Biochemist: The target is bacterial large ribosomal subunit protein uL29: MTIEEVRKLSDKDLAQKVYELKGDLLSLRFQAKAGQLDNGAKITACRKDIARCLTVENERKAAAKEAAAK

The starting antibody Fv, numbered sequentially along each chain, is: VH: QVQLVQSGAEVKKPGSSVKVSCKASGGSFSESTISWVRQAPGQGLEYLGWIRVYSGRTKYNEKFKGRVTITADKSTSTAYMELSSLRSEDTAVYYCARGDDGLSLSQPFQYWGQGTMVTVSS VL: DVVMTQSPLSLPVTLGQPASISCRSSQSLDKDEPGTGLYWFQQRPGQSPRRLIYKFSNRDSGVPDRFSGSGSGTDFTLKISRVEAEDVGVYYCMQSKLGSYTFGQGTKLEIK

Predicted complex (target, then binder):
């Protein structure tokens, strides 16, 4: 998913997406441990998707803090 | 347009297994969550489990743990639900369903298959 | 496990009149908790279920605005402001929590 797609999510949908991707990451790591994953590309892609979601969450928290301080 | 087309009706004997298919078209199957729900004749809806196709991650209703297996085949865009050790009370219509964005569990059950009748009789 | 209890189980309504269906959960459903939600479905006779309301009060695309969902905590309501003939069917609430789902028993809506 792209950062543009992530930015279309509401705050609640974004939090839900992070929750789901973290579950996926855990499952992919278990598959790798069991020798059932060909390489780490899916793990890397999943981690990048999580990072994109957290980036947008942090931007929104910073914007909310700025608005509250005025 | 998302469509979910299920396999045809089945008649089974007690103690056997059934495997119902759910072929997806429209949208991205590899980035979808496919859920399974059943409905006994004249009864309400009952959740069975789901699979996130991207990761293969599954979750099952504890009531059916050990009897339900949900799988997916990306090459055919098809999900499967297998119920083993069938009993007469497993007689129901079995539905597959998908959420709006495919990956979100927060918006489940937007698109439904047509249902598959499974009859378990001696 | 969360238990979902609907009332009434049978709801005869006169055309053009309002209808209200209650759903109660055995545990509080926090609107701010990720993975937590409350949903409403309609099943017309002989059809697959259709989602009406997602995440407590959001109406799905194509669902008439006479349908609305409300409530919080353990008590939730689906309202139909003016019942039409096409609204005949069974209505289910469903909770989601941590990727597990539980449906209510259903409410059969009939025209008097």
């Amino acid at each position: 998913m792209t950062i543009e797609e992530v930015r279309k999510l509401s705050d609640k949908d974004l939090a839900q997406k992070v929750y789901e991707l973290k579950g996926d990451l855990l499952s992919l790591r278990f598959q790798a441990k069991a020798g059932q994953l060909d390489n780490g590309a899916k793990i890397t892609a999943c981690r990048k998707d999580i990072a994109r979601c957290l980036t947008v969450e942090n931007e929104r928290k910073a914007a909310a803090k700025e608005a509250a301080a005025k | 347009q998302v469509q979910l087309v299920q396999s045809g009706a089945e008649v089974k004997k007690p103690g056997s297994s059934v495997k119902v298919s759910c072929k997806a078209s429209g949208g991205s199957f590899s980035e979808s969550t496919i859920s399974w729900v059943r409905q006994a004749p004249g009864q309400g809806l009952e959740y069975l489990g789901w699979i996130r196709v991207y990761s293969g991650r599954t979750k099952y209703n504890e009531k059916f743990k050990g009897r339900v297996t949900i799988t997916a085949d990306k090459s055919t865009s098809t999900a499967y639900m297998e119920l083993s050790s069938l009993r007469s009370e497993d007689t129901a219509v079995y539905y597959c369903a998908r959420g709006d964005d495919g990956l979100s569990l927060s918006q489940p059950f937007q698109y439904w298959g047509q249902g598959t009748m499974v009859t378990v009789s001696s | 496990d969360v238990v979902m209890t609907q009332s009434p189980l049978s709801l005869p309504v006169t055309l053009g009149q309002p209808a209200s269906i209650s759903c109660r959960s055995s545990q509080s459903l926090d609107k701010d908790e990720p993975g937590t939600g409350l949903y409403w479905f309609q099943q017309r006779p002989g059809q697959s279920p259709r989602r009406l309301i997602y995440k407590f009060s959001n109406r799905d695309s194509g669902v008439p605005d006479r349908f609305s969902g409300s409530g919080s905590g353990t008590d939730f309501t689906l309202k139909i402001s003016r019942v039409e003939a096409e609204d005949v069917g069974v209505y289910y609430c469903m909770q989601s929590k941590l990727g597990s789902y539980t449906f209510g028993q259903g409410t059969k809506l009939e025209i008097k």

Structural biologist: All structures and binding effects here are computed estimates, untested by experiment.

Biochemist: Using H: and L: for the binder's heavy and light chains, and no prefix for the target, is H:R52Y with L:G35P a gain, loss, or wash?

Structural biologist: A large predicted loss. In the parent, our best design so far, H:Arg52 forms salt bridges with Glu20 and Asp24, and the L:Gly35 backbone hydrogen-bonds to Gln16. Tyrosine lacks the charge and proline restricts the backbone, so either could hurt, but the candidate cannot be placed reliably.

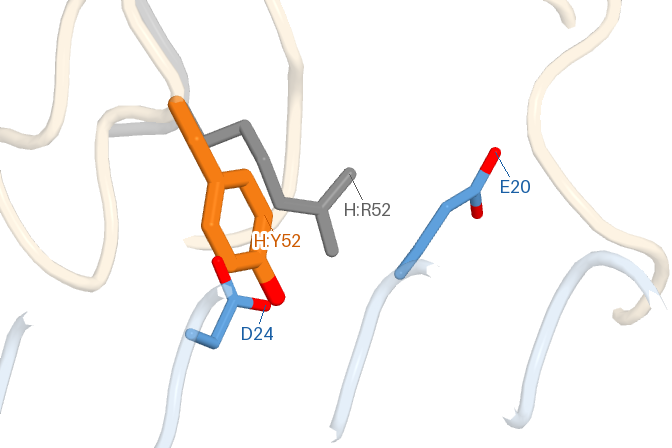
H:R52Y overlaid on the parent's pose near Glu20 and Asp24, with the old side chain gray, the new orange and target residues blue. These views use one predicted model apiece and draw its polar contacts as dashes; only those that persist from model to model count as bonds in the text.

Biochemist: Does L:K31P improve binding?

Structural biologist: No, predicted binding is about level. Either residue only grazes Lys12. L:Pro34 gains contact with Gln16 and L:Lys55 pairs with Asp13, without evident benefit. The parent stays.

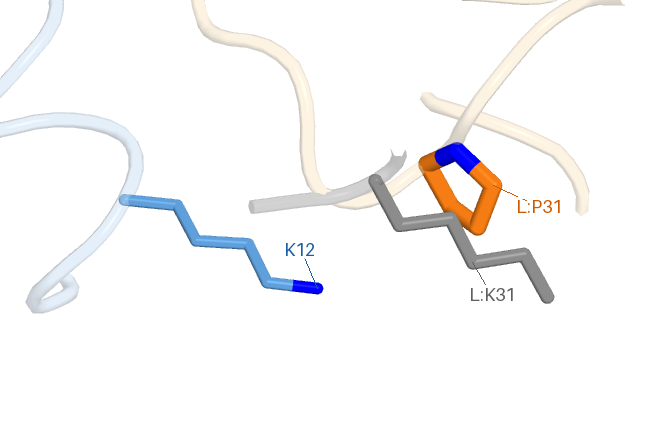
L:K31P beside Lys12.

Biochemist: Does H:Y54F with L:K31P strengthen or weaken the complex?

Structural biologist: It strengthens the modeled complex, and both changes carry forward. H:Tyr54 only skims Lys42, Ala45 and Cys46, whereas phenylalanine settles against Leu28 and Lys42, with a backbone hydrogen bond to the latter. H:Arg57 also gains bonds to Asp24 and the Glu20 backbone. Since L:K31P alone is neutral, losing the hydroxyl probably helps the ring fit against nonpolar carbons.

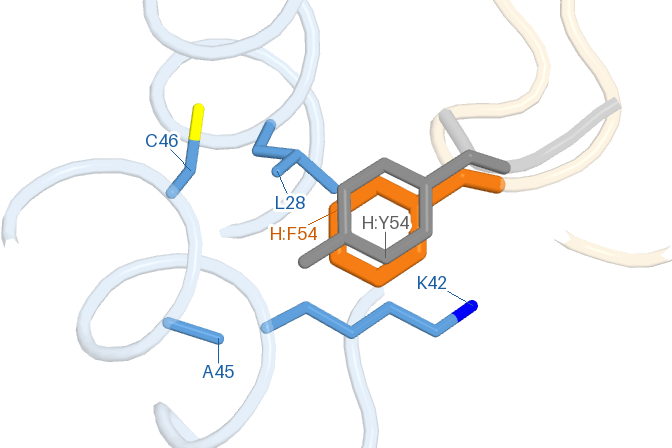
H:Y54F among Leu28, Lys42, Ala45 and Cys46.

Biochemist: Characterise the effect of H:L103Y with H:S106R.

Structural biologist: Unfavourable: predicted binding suffers. H:103 moves from Asp13 to Glu5, and its loop loses backbone hydrogen bonds to Lys17 and Glu20. Where H:Ser106 touches Gln16, arginine instead lies near Lys17 and may be repelled, though neither change is isolated.

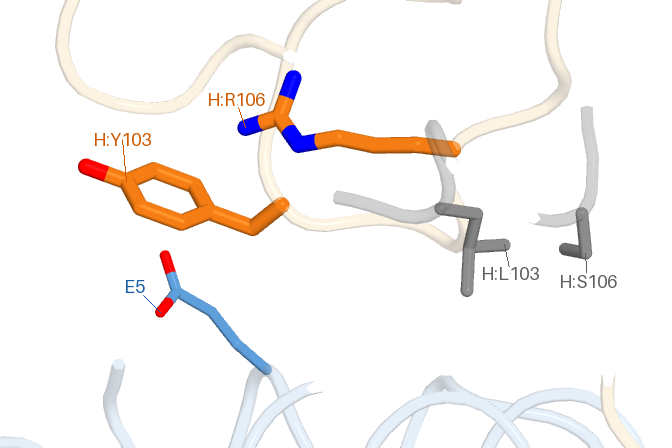
H:L103Y and H:S106R with Glu5, the parent overlaid on the new pose.

Biochemist: Is binding better after H:S104N and L:L98K, or not?

Structural biologist: Not better; essentially unchanged in the prediction, so neither is kept. H:104 loses a marginal contact with Glu20, and lysine only brushes Tyr19, where L:Leu98 rests. L:Pro34 now meets Tyr19, perhaps compensating.

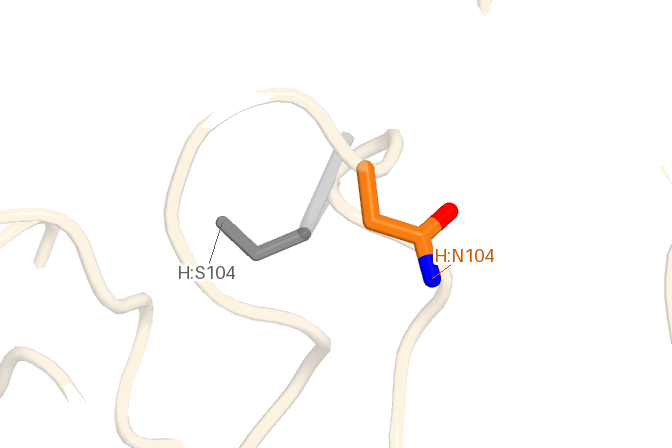
H:S104N, the parent overlaid on the new pose, with no target residue near enough to show.

Biochemist: What verdict would you give H:R52N with L:L98N?

Structural biologist: Unfavourable; expected binding goes down. H:Asn52 offers a hydrogen bond to Asp24 in place of arginine's salt bridges, and L:Asn98 loses Tyr19. I suspect the missing charge beside that acidic patch, but both changes could contribute.

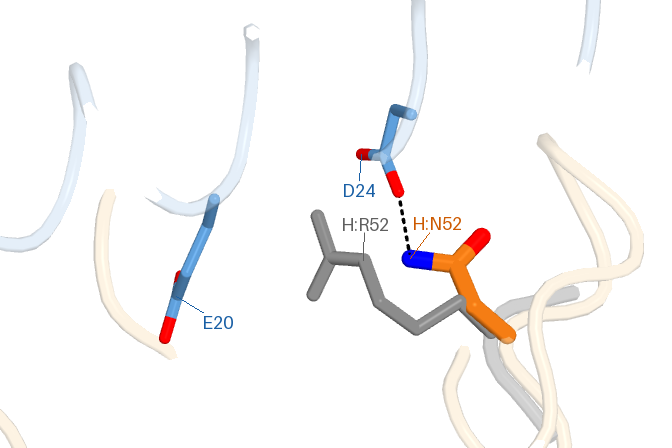
H:R52N beside Glu20 and Asp24.

Biochemist: Quick check on L:L98Q: gain, loss, or wash?

Structural biologist: A predicted wash, so leucine stays. Glutamine hardly reaches Tyr19, but L:Pro34 again picks up that ring. Leucine's contact there seems dispensable.

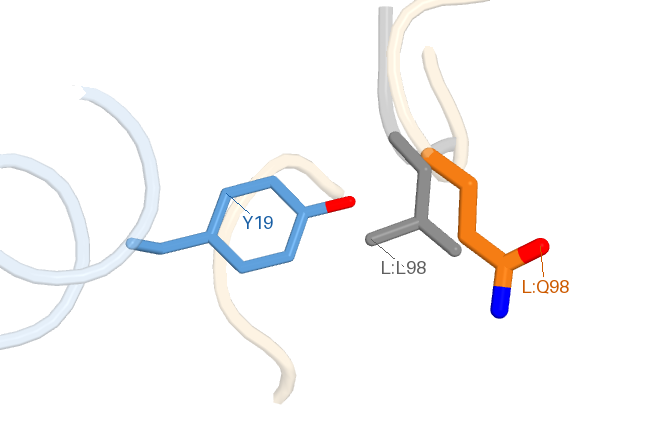
L:L98Q beside Tyr19.

Biochemist: Is H:F54N an improvement?

Structural biologist: No, a predicted regression. Asparagine gives up Leu28 and the backbone hydrogen bond, keeping only a faint touch on Lys42. The pose shifts, and H:Leu105 leaves Glu20. With tyrosine also inferior, this site appears to prefer a wholly nonpolar ring.

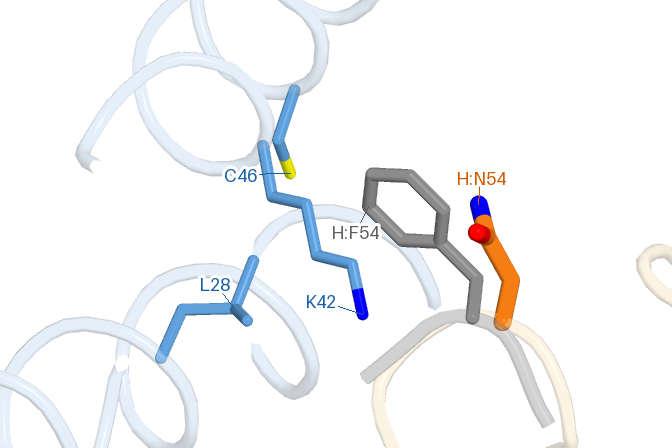
H:F54N near Leu28, Lys42 and Cys46.

Biochemist: Do H:G56R and H:L105I strengthen or weaken the complex?

Structural biologist: They are predicted to strengthen it, giving a new parent. Arginine lies against Gln31, where glycine has no stable contact. H:105 trades Glu20 for Asp13 and Lys17, presumably meeting their carbon stems. The pose shifts, and H:Arg57 loses its bonds to Glu20 and Asp24, so I cannot assign the gain to one change or contact.

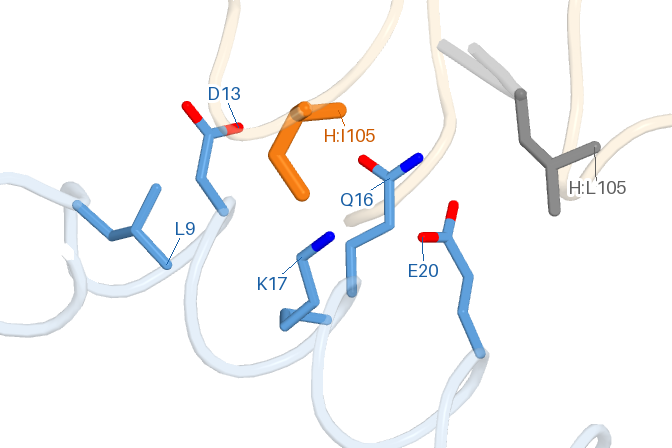
H:L105I near Asp13, Gln16, Lys17 and Glu20, the parent overlaid on the new pose.

Biochemist: How would you characterise L:G37D?

Structural biologist: Favourable: computed binding improves, and this becomes the parent. Glycine has no lasting target contact, while aspartate forms a salt bridge with Lys12. L:Lys55 also no longer sits close to that lysine, so attraction seems to replace repulsion. Elsewhere, H:Leu103 gains contact with Glu5.

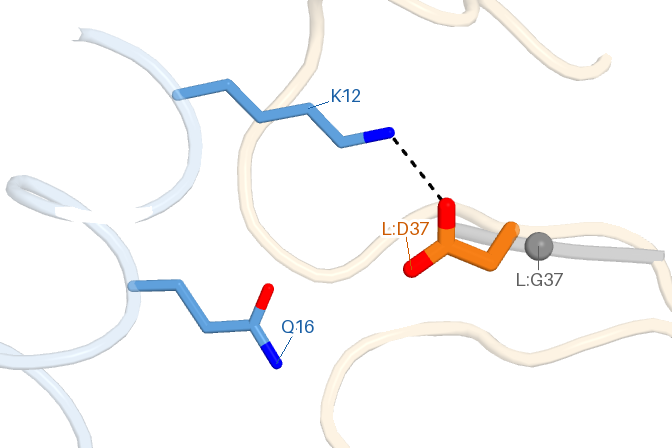
L:G37D near Lys12 and Gln16.

Biochemist: Is binding better after H:L103I and L:P34E?

Structural biologist: No, it is predicted to be far worse. H:Leu103 lies against Glu5 and Lys8, whereas isoleucine merely grazes Leu9 and Lys17. L:Glu34 keeps proline's contact with Ala15 but loses Gln16. The L:Gly35 hydrogen bond and L:Leu98's contact with Tyr19 also go. Proline may hold its loop in shape, though either change could be responsible.

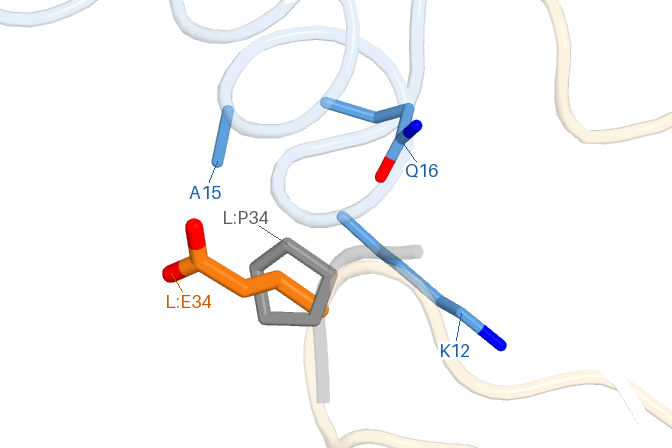
L:P34E near Lys12, Ala15 and Gln16.

Biochemist: Your verdict on L:T36Y?

Structural biologist: Unfavourable; modeled binding drops. Threonine and tyrosine both make a backbone hydrogen bond to Lys12, so the contacts leave this unexplained.

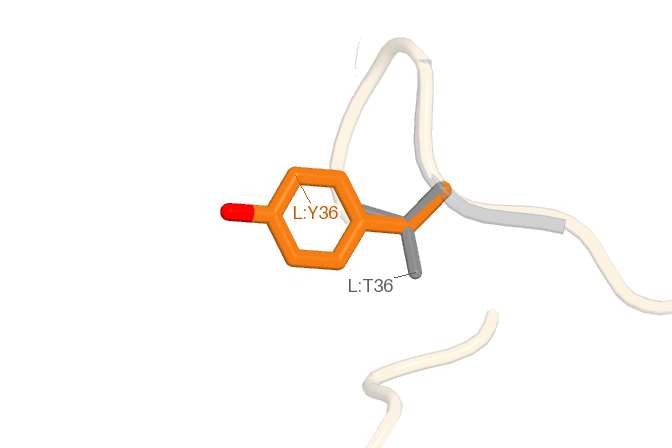
L:T36Y, with no target residue near enough to show.

Biochemist: H:L103F with L:T36N: gain, loss, or wash?

Structural biologist: A wash in the prediction, so the parent stands. Phenylalanine keeps Glu5 and exchanges Lys8 for Met1, plausibly an even trade. L:Asn36 preserves the backbone bond to Lys12.

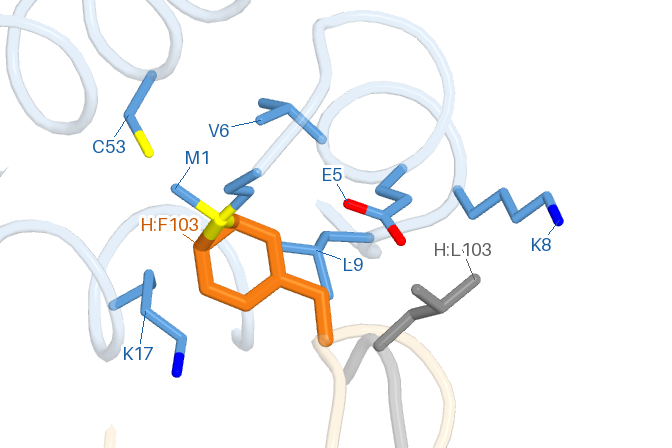
H:L103F near Met1, Glu5, Lys8 and Leu9.

Biochemist: Does the candidate with H:L103Y and L:E33W improve binding?

Structural biologist: No, the prediction is a regression. H:103 leaves Glu5 and Lys8 for Lys17, while tryptophan, like glutamate, scarcely reaches Lys12. Both candidates containing H:Tyr103 fare worse, which suggests a poor fit, but each carries another change.

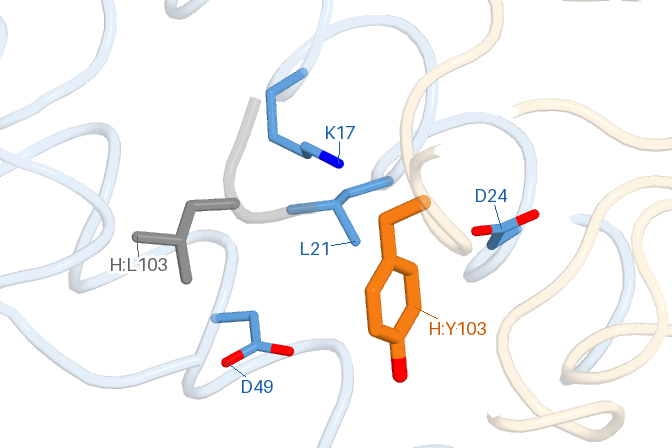
H:L103Y near Lys17, Leu21, Asp24 and Asp49, the parent overlaid on the new pose.

Biochemist: Do L:F56N and L:L98I strengthen or weaken the complex?

Structural biologist: They weaken the modeled complex greatly. In the parent, L:Phe56 only brushes Lys12 and L:Leu98 leans on Tyr19. The candidate has no trustworthy placement, so contacts cannot say whether losing the ring or moving the branch point matters more.

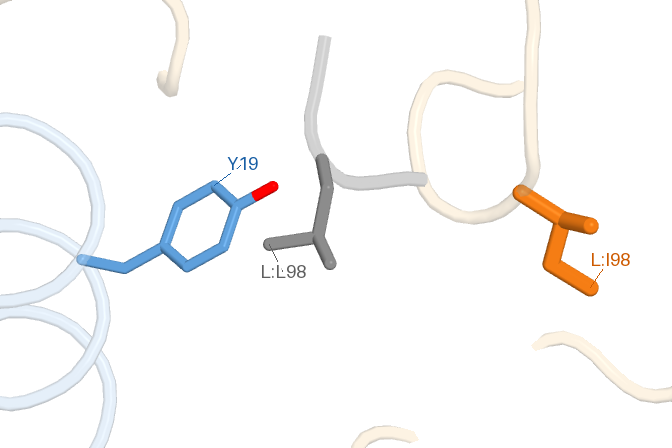
L:L98I beside Tyr19, overlaid on the parent's pose.

Biochemist: Which candidate ranks best overall?

Structural biologist: The one carrying H:Y54F, H:G56R, H:L105I, L:K31P and L:G37D. Its interface is confidently modeled, and its predicted binding is far better than the start's: VH: QVQLVQSGAEVKKPGSSVKVSCKASGGSFSESTISWVRQAPGQGLEYLGWIRVFSRRTKYNEKFKGRVTITADKSTSTAYMELSSLRSEDTAVYYCARGDDGLSISQPFQYWGQGTMVTVSS VL: DVVMTQSPLSLPVTLGQPASISCRSSQSLDPDEPGTDLYWFQQRPGQSPRRLIYKFSNRDSGVPDRFSGSGSGTDFTLKISRVEAEDVGVYYCMQSKLGSYTFGQGTKLEIK

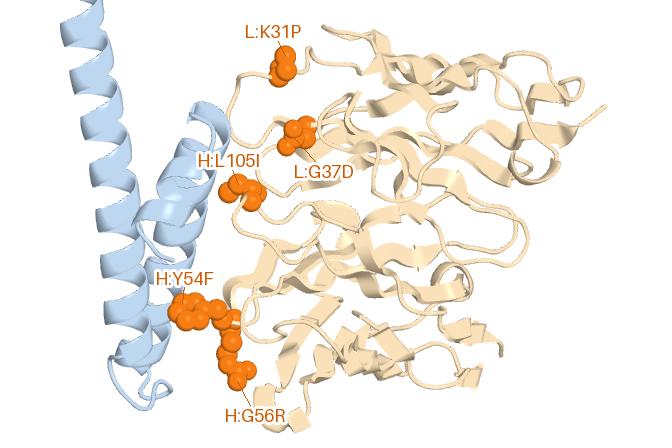
The whole final complex, with the target pale blue, the binder pale orange and side chains that differ from the start as orange spheres.

Biochemist: So what does this target want from a binder?

Structural biologist: The predictions favour matching the charges along its helices: H:Arg52 at Glu20 and Asp24, L:Asp37 at Lys12, and L:Lys55 at Asp13. They also favour nonpolar side chains, with H:Phe54 against Leu28 and Lys42, and leucine or phenylalanine at H:103 near Glu5. H:Arg56 at Gln31 and H:Ile105 at Asp13, Gln16 and Lys17 are supported as a pair. The first light-chain loop supplies backbone hydrogen bonds to Lys12 and Gln16, with L:Pro34 against Ala15 and Gln16, while L:98 tolerates glutamine or lysine.

They disfavour asparagine or tyrosine at H:54 and tyrosine at L:36. Less certainly, because these come in paired changes, they argue against replacing H:Arg52, L:Pro34, L:Gly35 or L:Phe56, putting tyrosine at H:103 or isoleucine at H:103 or L:98, and placing a positive charge at H:106 beside Lys17.